A helix that binds the bacterial enzyme 6,7-dimethyl-8-ribityllumazine synthase at the site studied here faces a mixed chemical problem. The surface combines hydrophobic side chains, exposed backbone and charges of both signs, and any polar group that a binder covers gives up water and needs a new partner.

The target sequence was: MARPVHPVAIVVSRYNESITSAMLAGAVGAYTERGGDPATLSIVEAPGAYELIALASAAAERHRAVVCLGCVIRGETPHDEHIARAVAHGLGEITVKTGVPVAFGVLTTLNAVQAEARAAGDKGNKGAEAMHAALDAADAVGTLRHGPMPVRHTIHLPVPDKAGGHTTLRGARS

The starting design, a 75-residue minibinder, was: MSIKEKIEMTIRFLELVLKVLKIMLRWKERELKNAEKKENPEEIKKIIKPIIEIRKEIIKTIKKLIKELEELEKQ

Structure prediction before any mutation:
Amino acid sequence: MARPVHPVAIVVSRYNESITSAMLAGAVGAYTERGGDPATLSIVEAPGAYELIALASAAAERHRAVVCLGCVIRGETPHDEHIARAVAHGLGEITVKTGVPVAFGVLTTLNAVQAEARAAGDKGNKGAEAMHAALDAADAVGTLRHGPMPVRHTIHLPVPDKAGGHTTLRGARS
Amino acid sequence: MSIKEKIEMTIRFLELVLKVLKIMLRWKERELKNAEKKENPEEIKKIIKPIIEIRKEIIKTIKKLIKELEELEKQ
Repeated sequence: MARPVHPVAIVVSRYNESITSAMLAGAVGAYTERGGDPATLSIVEAPGAYELIALASAAAERHRAVVCLGCVIRGETPHDEHIARAVAHGLGEITVKTGVPVAFGVLTTLNAVQAEARAAGDKGNKGAEAMHAALDAADAVGTLRHGPMPVRHTIHLPVPDKAGGHTTLRGARS
Repeated sequence: MSIKEKIEMTIRFLELVLKVLKIMLRWKERELKNAEKKENPEEIKKIIKPIIEIRKEIIKTIKKLIKELEELEKQ
């Protein structure tokens, strides 16, 4: 018997907090923009990026998707690159073992300026992107597992139209 | 949507905003504590302390608004 689960959990690292707080705001904004129920959004703090692994594993047990937010800037600790790789592998393993999408919203950059640009600057907001990806993935997983045999979804085809832009094409319905 | 349903949705939204603000307040307070380790801690504190006070005031205002909305919902 399946128990009710919540739509999404955000697990956010407080390491490099000025950057991850901007990503958190973006992720929450994306969730509400997508019509998410504010009462069902879980937000859990982690001390640093490495701890995202354990907290994401626990969150996957009761959520349809997990959004992990973190920032690793090269050179802040002696093991920065090692930590970033370990987190990426750990979150991927959780997704494979549980079937619950874990969106990788962890910035790994050479310096703070690059991180700031991707958290809330002219490169967008990585937290918002991760939330959109998590919700899309959860919907797709649900459709693949439980949806009707005729596909009723709009087909998205990445087709270049201006310098590599993307165009969505509508699919047939039955 | 009924007036009661609109009030409930507003309370839920404000509770989410409050949750996020409390996280950011704790993080800024930690940053203030860590400012003692910096070369010019008093200059850094001058920037951080007003942010903390503003966030505390916003949190207080939102808590009061939620309470008022909850009382209105009971009527």

All structures and outcomes below were computed by a model, and none was measured. Each variant was built on the running best and compared with it. Target residues are labelled as such, and all others belong to the binder.

The first variant, W27L, replaced a tryptophan in the first helix that lay against target V12, S13, R14, E17, S21 and E45 and hydrogen-bonded to the last of these. The calculation strongly disfavored it. The binder could no longer be placed reliably, probably because leucine offers neither the broad face of the indole ring nor its hydrogen-bond donor.

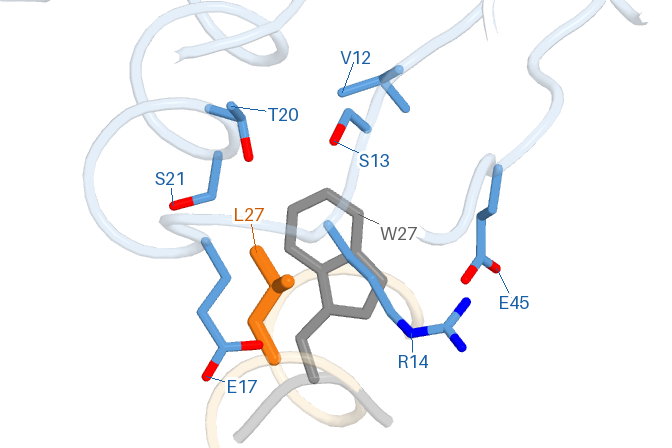
W27L is overlaid on the earlier pose, with the old side chain gray, the new one orange and target residues, including R14, E17, S21 and E45, blue. Here and below, any dashes link polar atoms that lie close in one sampled model; a bond that most other predictions lack is treated as absent in the text.

L16F/K19M/R30W/E31M came next. L16 rested against target V28, P38 and L41, while K19 touched target I43 and hydrogen-bonded to the backbone of target L41. R30 and E31 each sat near a like charge, target R14 and E17 respectively. The set was predicted to diminish binding sharply. No dependable binding mode emerged, and the loss could not be assigned to any one substitution.

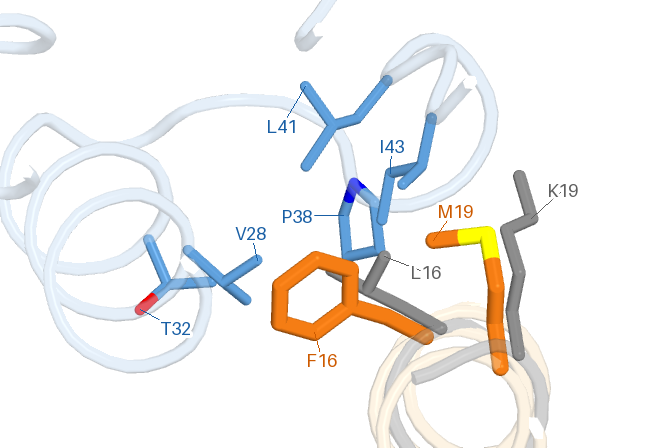
L16F and K19M are overlaid on the earlier pose beside target V28, P38, L41 and I43.

K19R alone changed the lysine that reached the backbone of target L41. The modelled interface improved greatly, and this variant became the running best. The arginine hydrogen-bonded to the backbone of both target P38 and L41. Elsewhere M9 gained contact with target P38 and V20 with target V28, while W27 lost target S13. A guanidinium group can donate to several carbonyls at once, which may have anchored the helix more firmly.

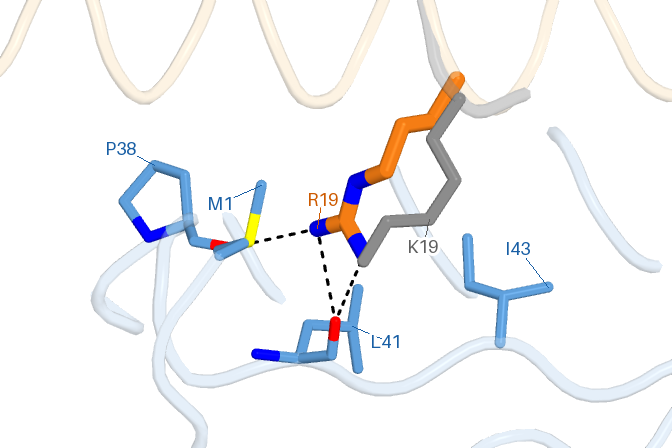
K19R is shown with target P38, L41 and I43.

W27K put a lysine in place of the tryptophan lying among target V12, R14, E17, S21 and E45. It was expected to reduce affinity severely, and the model found no convincing placement for the binder. Although glutamates are nearby, a flexible positive side chain seemed no more able than leucine to stand in for the ring.

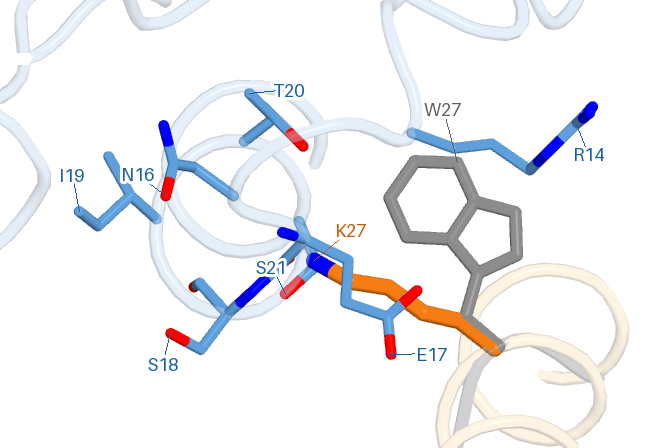
W27K is overlaid on the earlier pose near target R14, E17 and S21.

M9W enlarged the methionine that had come to touch target P38. This substitution was predicted to boost binding and was carried forward. W9 kept the contact with the proline, and F13 now reached it too. Aromatic faces often sit well against proline rings, which is a plausible source of the gain.

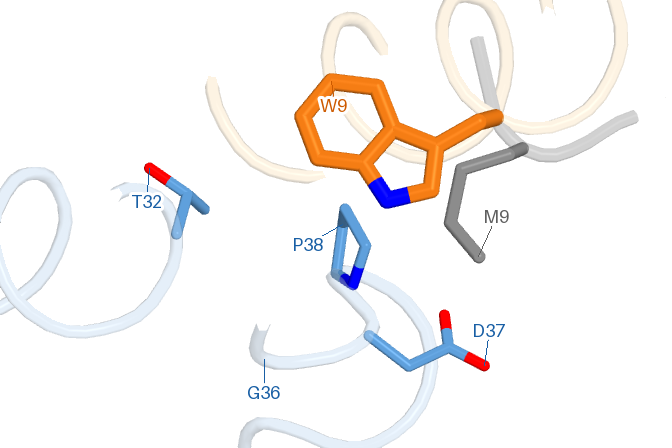
M9W appears beside target T32, G36, D37 and P38.

W9D then exchanged that tryptophan on target P38 for aspartate. The modelled interface deteriorated. D9 made no lasting contact, R12 lost target A39, and F13 lost target P38. A short, charged side chain was presumably unable to cover this nonpolar patch.

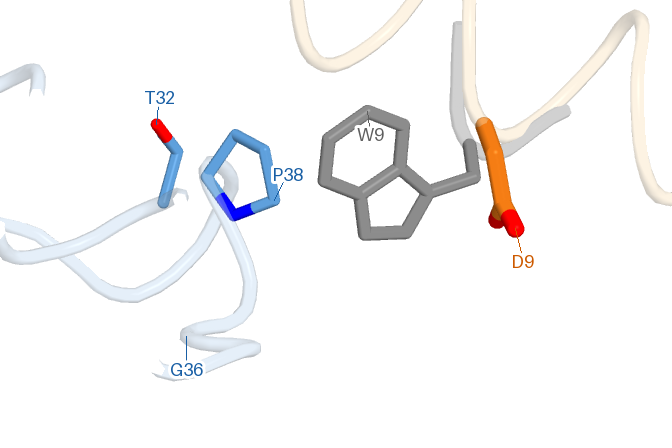
W9D is drawn with target T32, G36 and P38.

R12E reversed the charge of an arginine that formed a salt bridge with target D37 and leaned on target P38 and A39. The calculation disfavored the change. The glutamate kept only the contact with target A39. Losing the ion pair, and bringing an acid toward an aspartate, is the likely explanation.

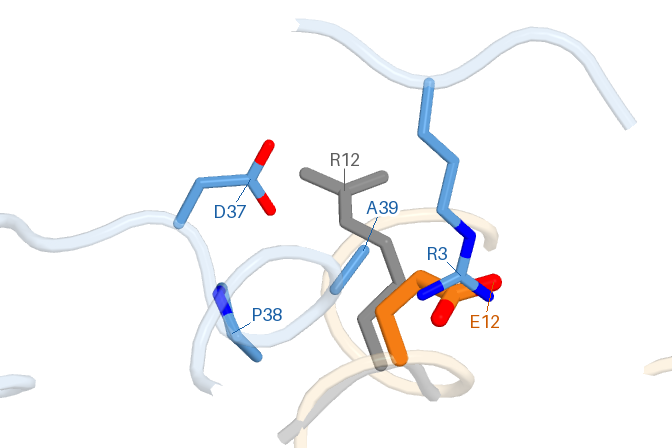
R12E is shown with target D37, P38 and A39.

In S2T/V17Q/M24F/E31H, the old S2 and V17 had no consistent target contact, M24 touched target S21, and E31 lay near target E17. Predicted binding was essentially unchanged, so the running best stayed as it was. F24 reached target L24 as well as S21, Q17 grazed target V28, and H31 brushed target E17, but F13 lost target P38. Small gains and losses may have cancelled.

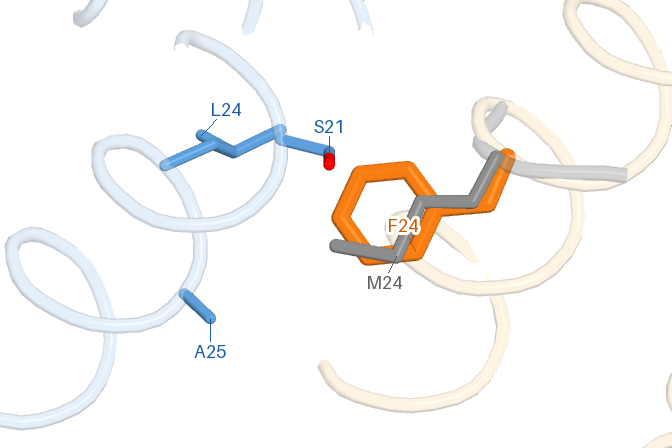
M24F appears with target S21, L24 and A25.

L16F was then tested alone, at the leucine nestled among target V28, P38 and L41. A large drop in affinity was predicted. The binder had no well-defined position on the target, which suggests that this hollow is too tight for a rigid phenyl ring. L16F could therefore have been enough to explain the earlier result for L16F/K19M/R30W/E31M.

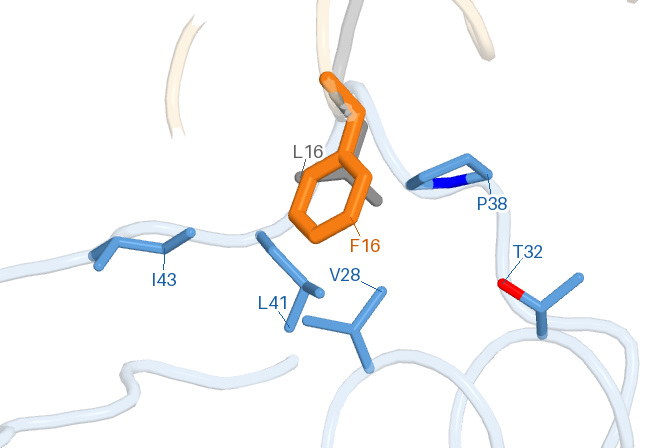
L16F is shown among target V28, T32, P38, L41 and I43.

R12K/F13V/L16F/R30D combined that substitution with changes to R12, the partner of target D37, to F13, which lay on target T32 and P38, and to R30, next to target R14. This variant was heavily disfavored by the calculation and gave no trustworthy complex. Neither a smaller neighbor at position 13 nor an acid at position 30 appeared to compensate for F16, though their individual effects remained unknown.

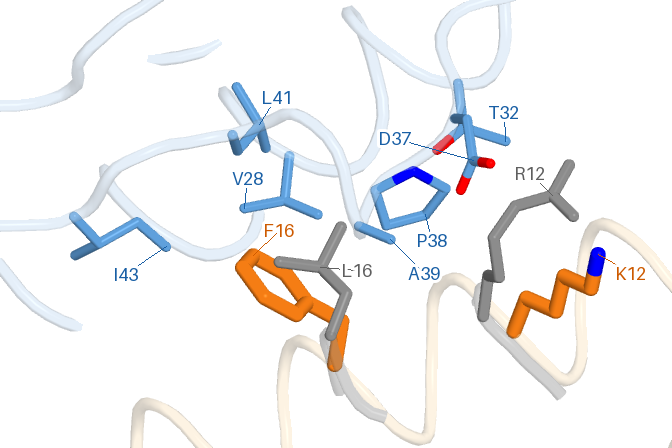
L16F and R12K are drawn with target V28, D37, P38, A39 and L41.

F13Y/M24F/E31R/I62T altered the phenylalanine on target T32 and P38, the methionine on target S21, the glutamate near target E17, and a second-helix isoleucine with no regular target contact. Together these were expected to enhance affinity, and all four entered the running best. Y13 kept the old contacts, F24 spread over target S21, L24 and G171, and R31 formed a salt bridge with target E17, while T62 stayed out of the interface. Turning repulsion into attraction and covering more surface could both have helped, but no substitution was isolated, and M24F had already appeared in a neutral set.

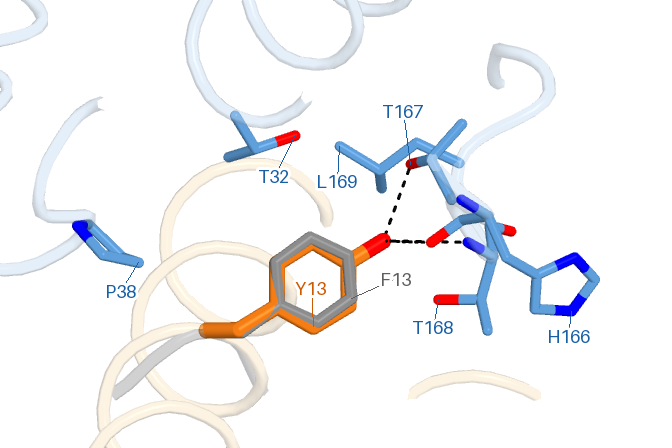
F13Y is shown with target T32, P38 and the loop from H166 to L169.

L21F/R26E/I54L/E57R involved R26, which was salt-bridged to target E45, and I54, which only grazed target A172. L21 and E57 had no persistent partner on the target. The modelled interface deteriorated markedly. E26 now faced the like charge of target E45, the other new side chains made no stable contact, and W9 lost target T32. The charge reversal was the most visible suspect, although the other substitutions may have contributed.

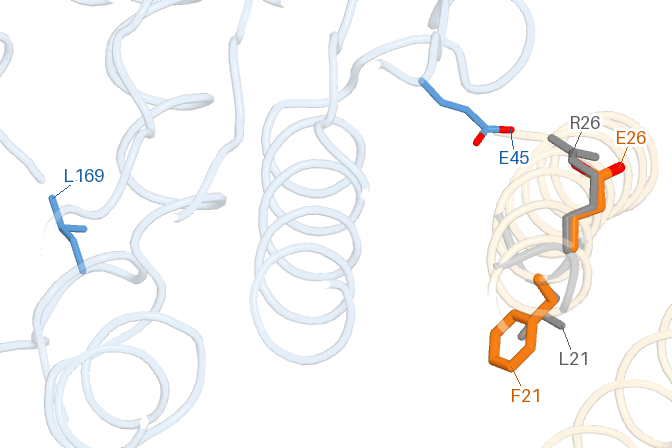
R26E and L21F appear with target E45 and L169.

V17N placed an amide where valine, in the current running best, touched target L169. It was predicted to diminish binding. N17 held no contact of its own, W9 shifted from target T32 to D37, V20 lost target L24, and W27 lost its packing against target E45. A polar group probably suits the leucine poorly, and the scattered changes hint that the helix settled differently.

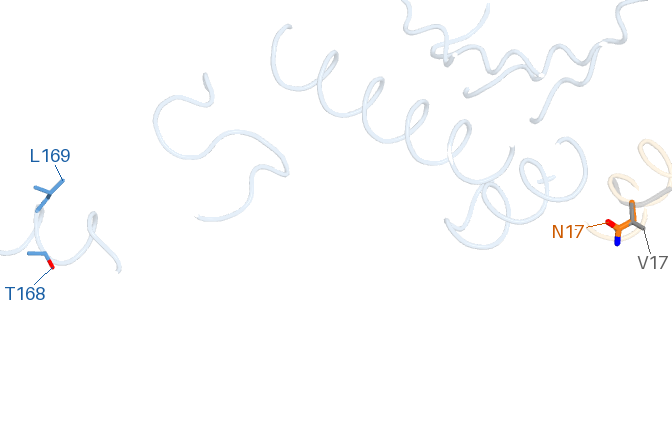
V17N is drawn beside target T168 and L169.

Y13K swapped the ring lying on target T32 and P38 for a lysine. The calculation showed no clear preference, and Y13 was retained. K13 only skimmed target P38, while W9 left target T32 and picked up target G35, G36 and D37. The ring at position 13 thus seemed dispensable, perhaps because W9 could adjust.

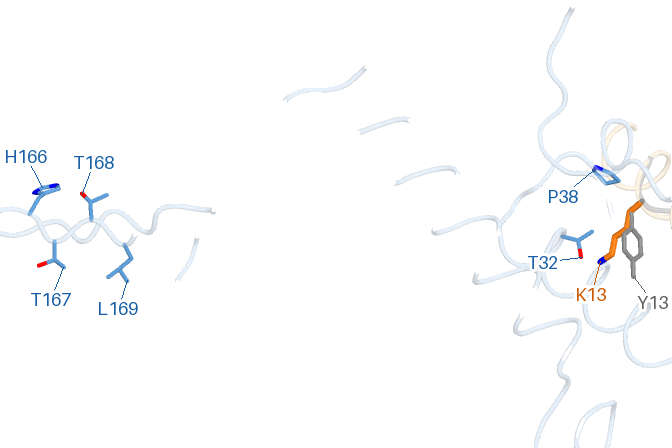
Y13K is shown with target T32, P38 and the loop from H166 to L169.

V17I/V20W/I23Y/F24T remodelled the middle of the binding face. V17 and V20 touched target L169, V20 and F24 shared target L24, F24 also met target S21 and G171, and I23 lay against target I43 and E45. Affinity was expected to fall steeply. With no reliable complex to inspect, the cause was uncertain, but large rings at positions 20 and 23 may have crowded the surface while threonine removed coverage at 24.

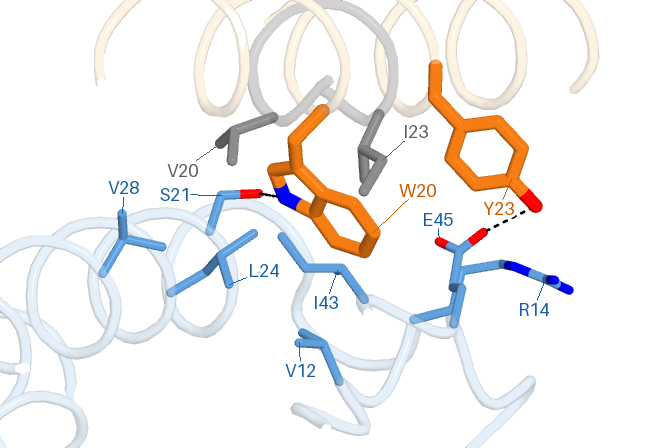
V20W and I23Y are overlaid on the earlier pose near target L24, V28, I43 and E45.

L16M/V17I/K28M/I54K changed the leucine among target V28, P38 and L41, the valine on target L169, a lysine salt-bridged to target E17, and the isoleucine at the edge of target A172. The calculation strongly disfavored the combination. M16 kept the same neighbors, but I17 merely brushed target V28, M28 and K54 made no sustained contact, and R31 lost its packing against target E17. Weaker engagement of target E17 and L169 may account for the result, though the substitutions were not separated.

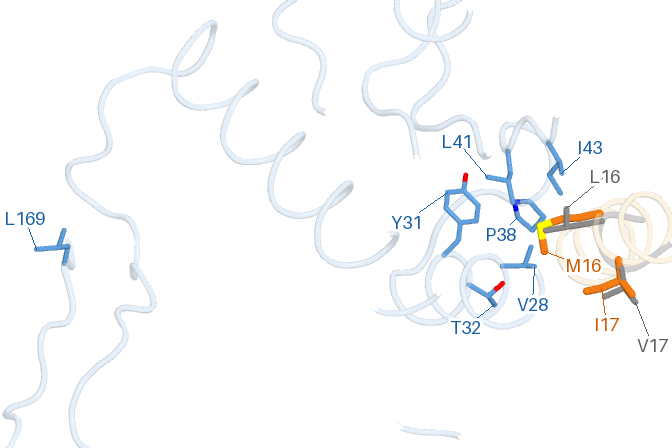
L16M and V17I appear with target V28, P38, L41 and L169.

R26E alone reversed the arginine paired with target E45. It was expected to reduce affinity and was not kept. The new glutamate sat close to the target's, presumably replacing attraction with repulsion. The penalty was smaller than for L21F/R26E/I54L/E57R, so the other substitutions in that set probably added harm that their contacts did not explain.

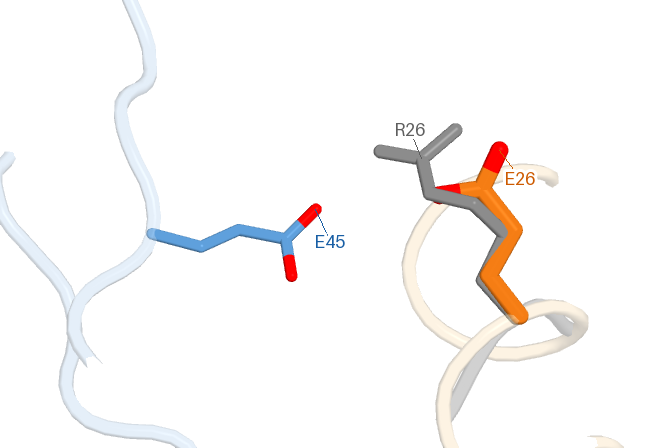
R26E is shown with target E45.

The best design overall carried M9W/F13Y/K19R/M24F/E31R/I62T. Its interface was modelled with confidence, and it was predicted to bind far better than the starting design.

Its sequence was: MSIKEKIEWTIRYLELVLRVLKIFLRWKERRLKNAEKKENPEEIKKIIKPIIEIRKEIIKTTKKLIKELEELEKQ

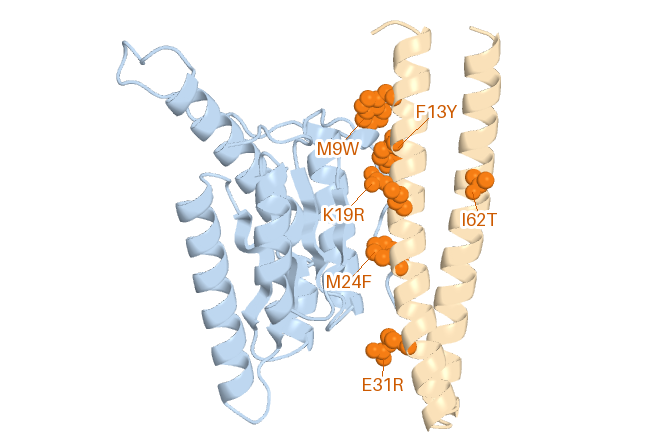
The whole final complex is shown with the target pale blue, the binder pale orange and the side chains that differ from the start as orange spheres.

For this target, the predictions favor a binder whose first helix carries nearly the whole interface. They call for tryptophan at position 27, spanning the surface around target R14, S21 and E45, and leucine at 16, in the hollow formed by target V28, P38 and L41. Arginine is preferred at 19, where it donates hydrogen bonds to the target backbone, and a large aromatic at 9, over target P38. Positive side chains are favored opposite the acids, with R12 facing target D37 and R26 facing target E45. K28 and R31 facing target E17 fit the same pattern, though they were changed only in combinations.

Between these anchors, the predictions favor modest nonpolar side chains at 17 and, less certainly, at 20 and 23. They accommodate phenylalanine at 24 and tolerate either a ring or lysine at 13. They argue against leucine or lysine at 27, phenylalanine at 16, asparagine at 17, and acids at 9, 12 or 26.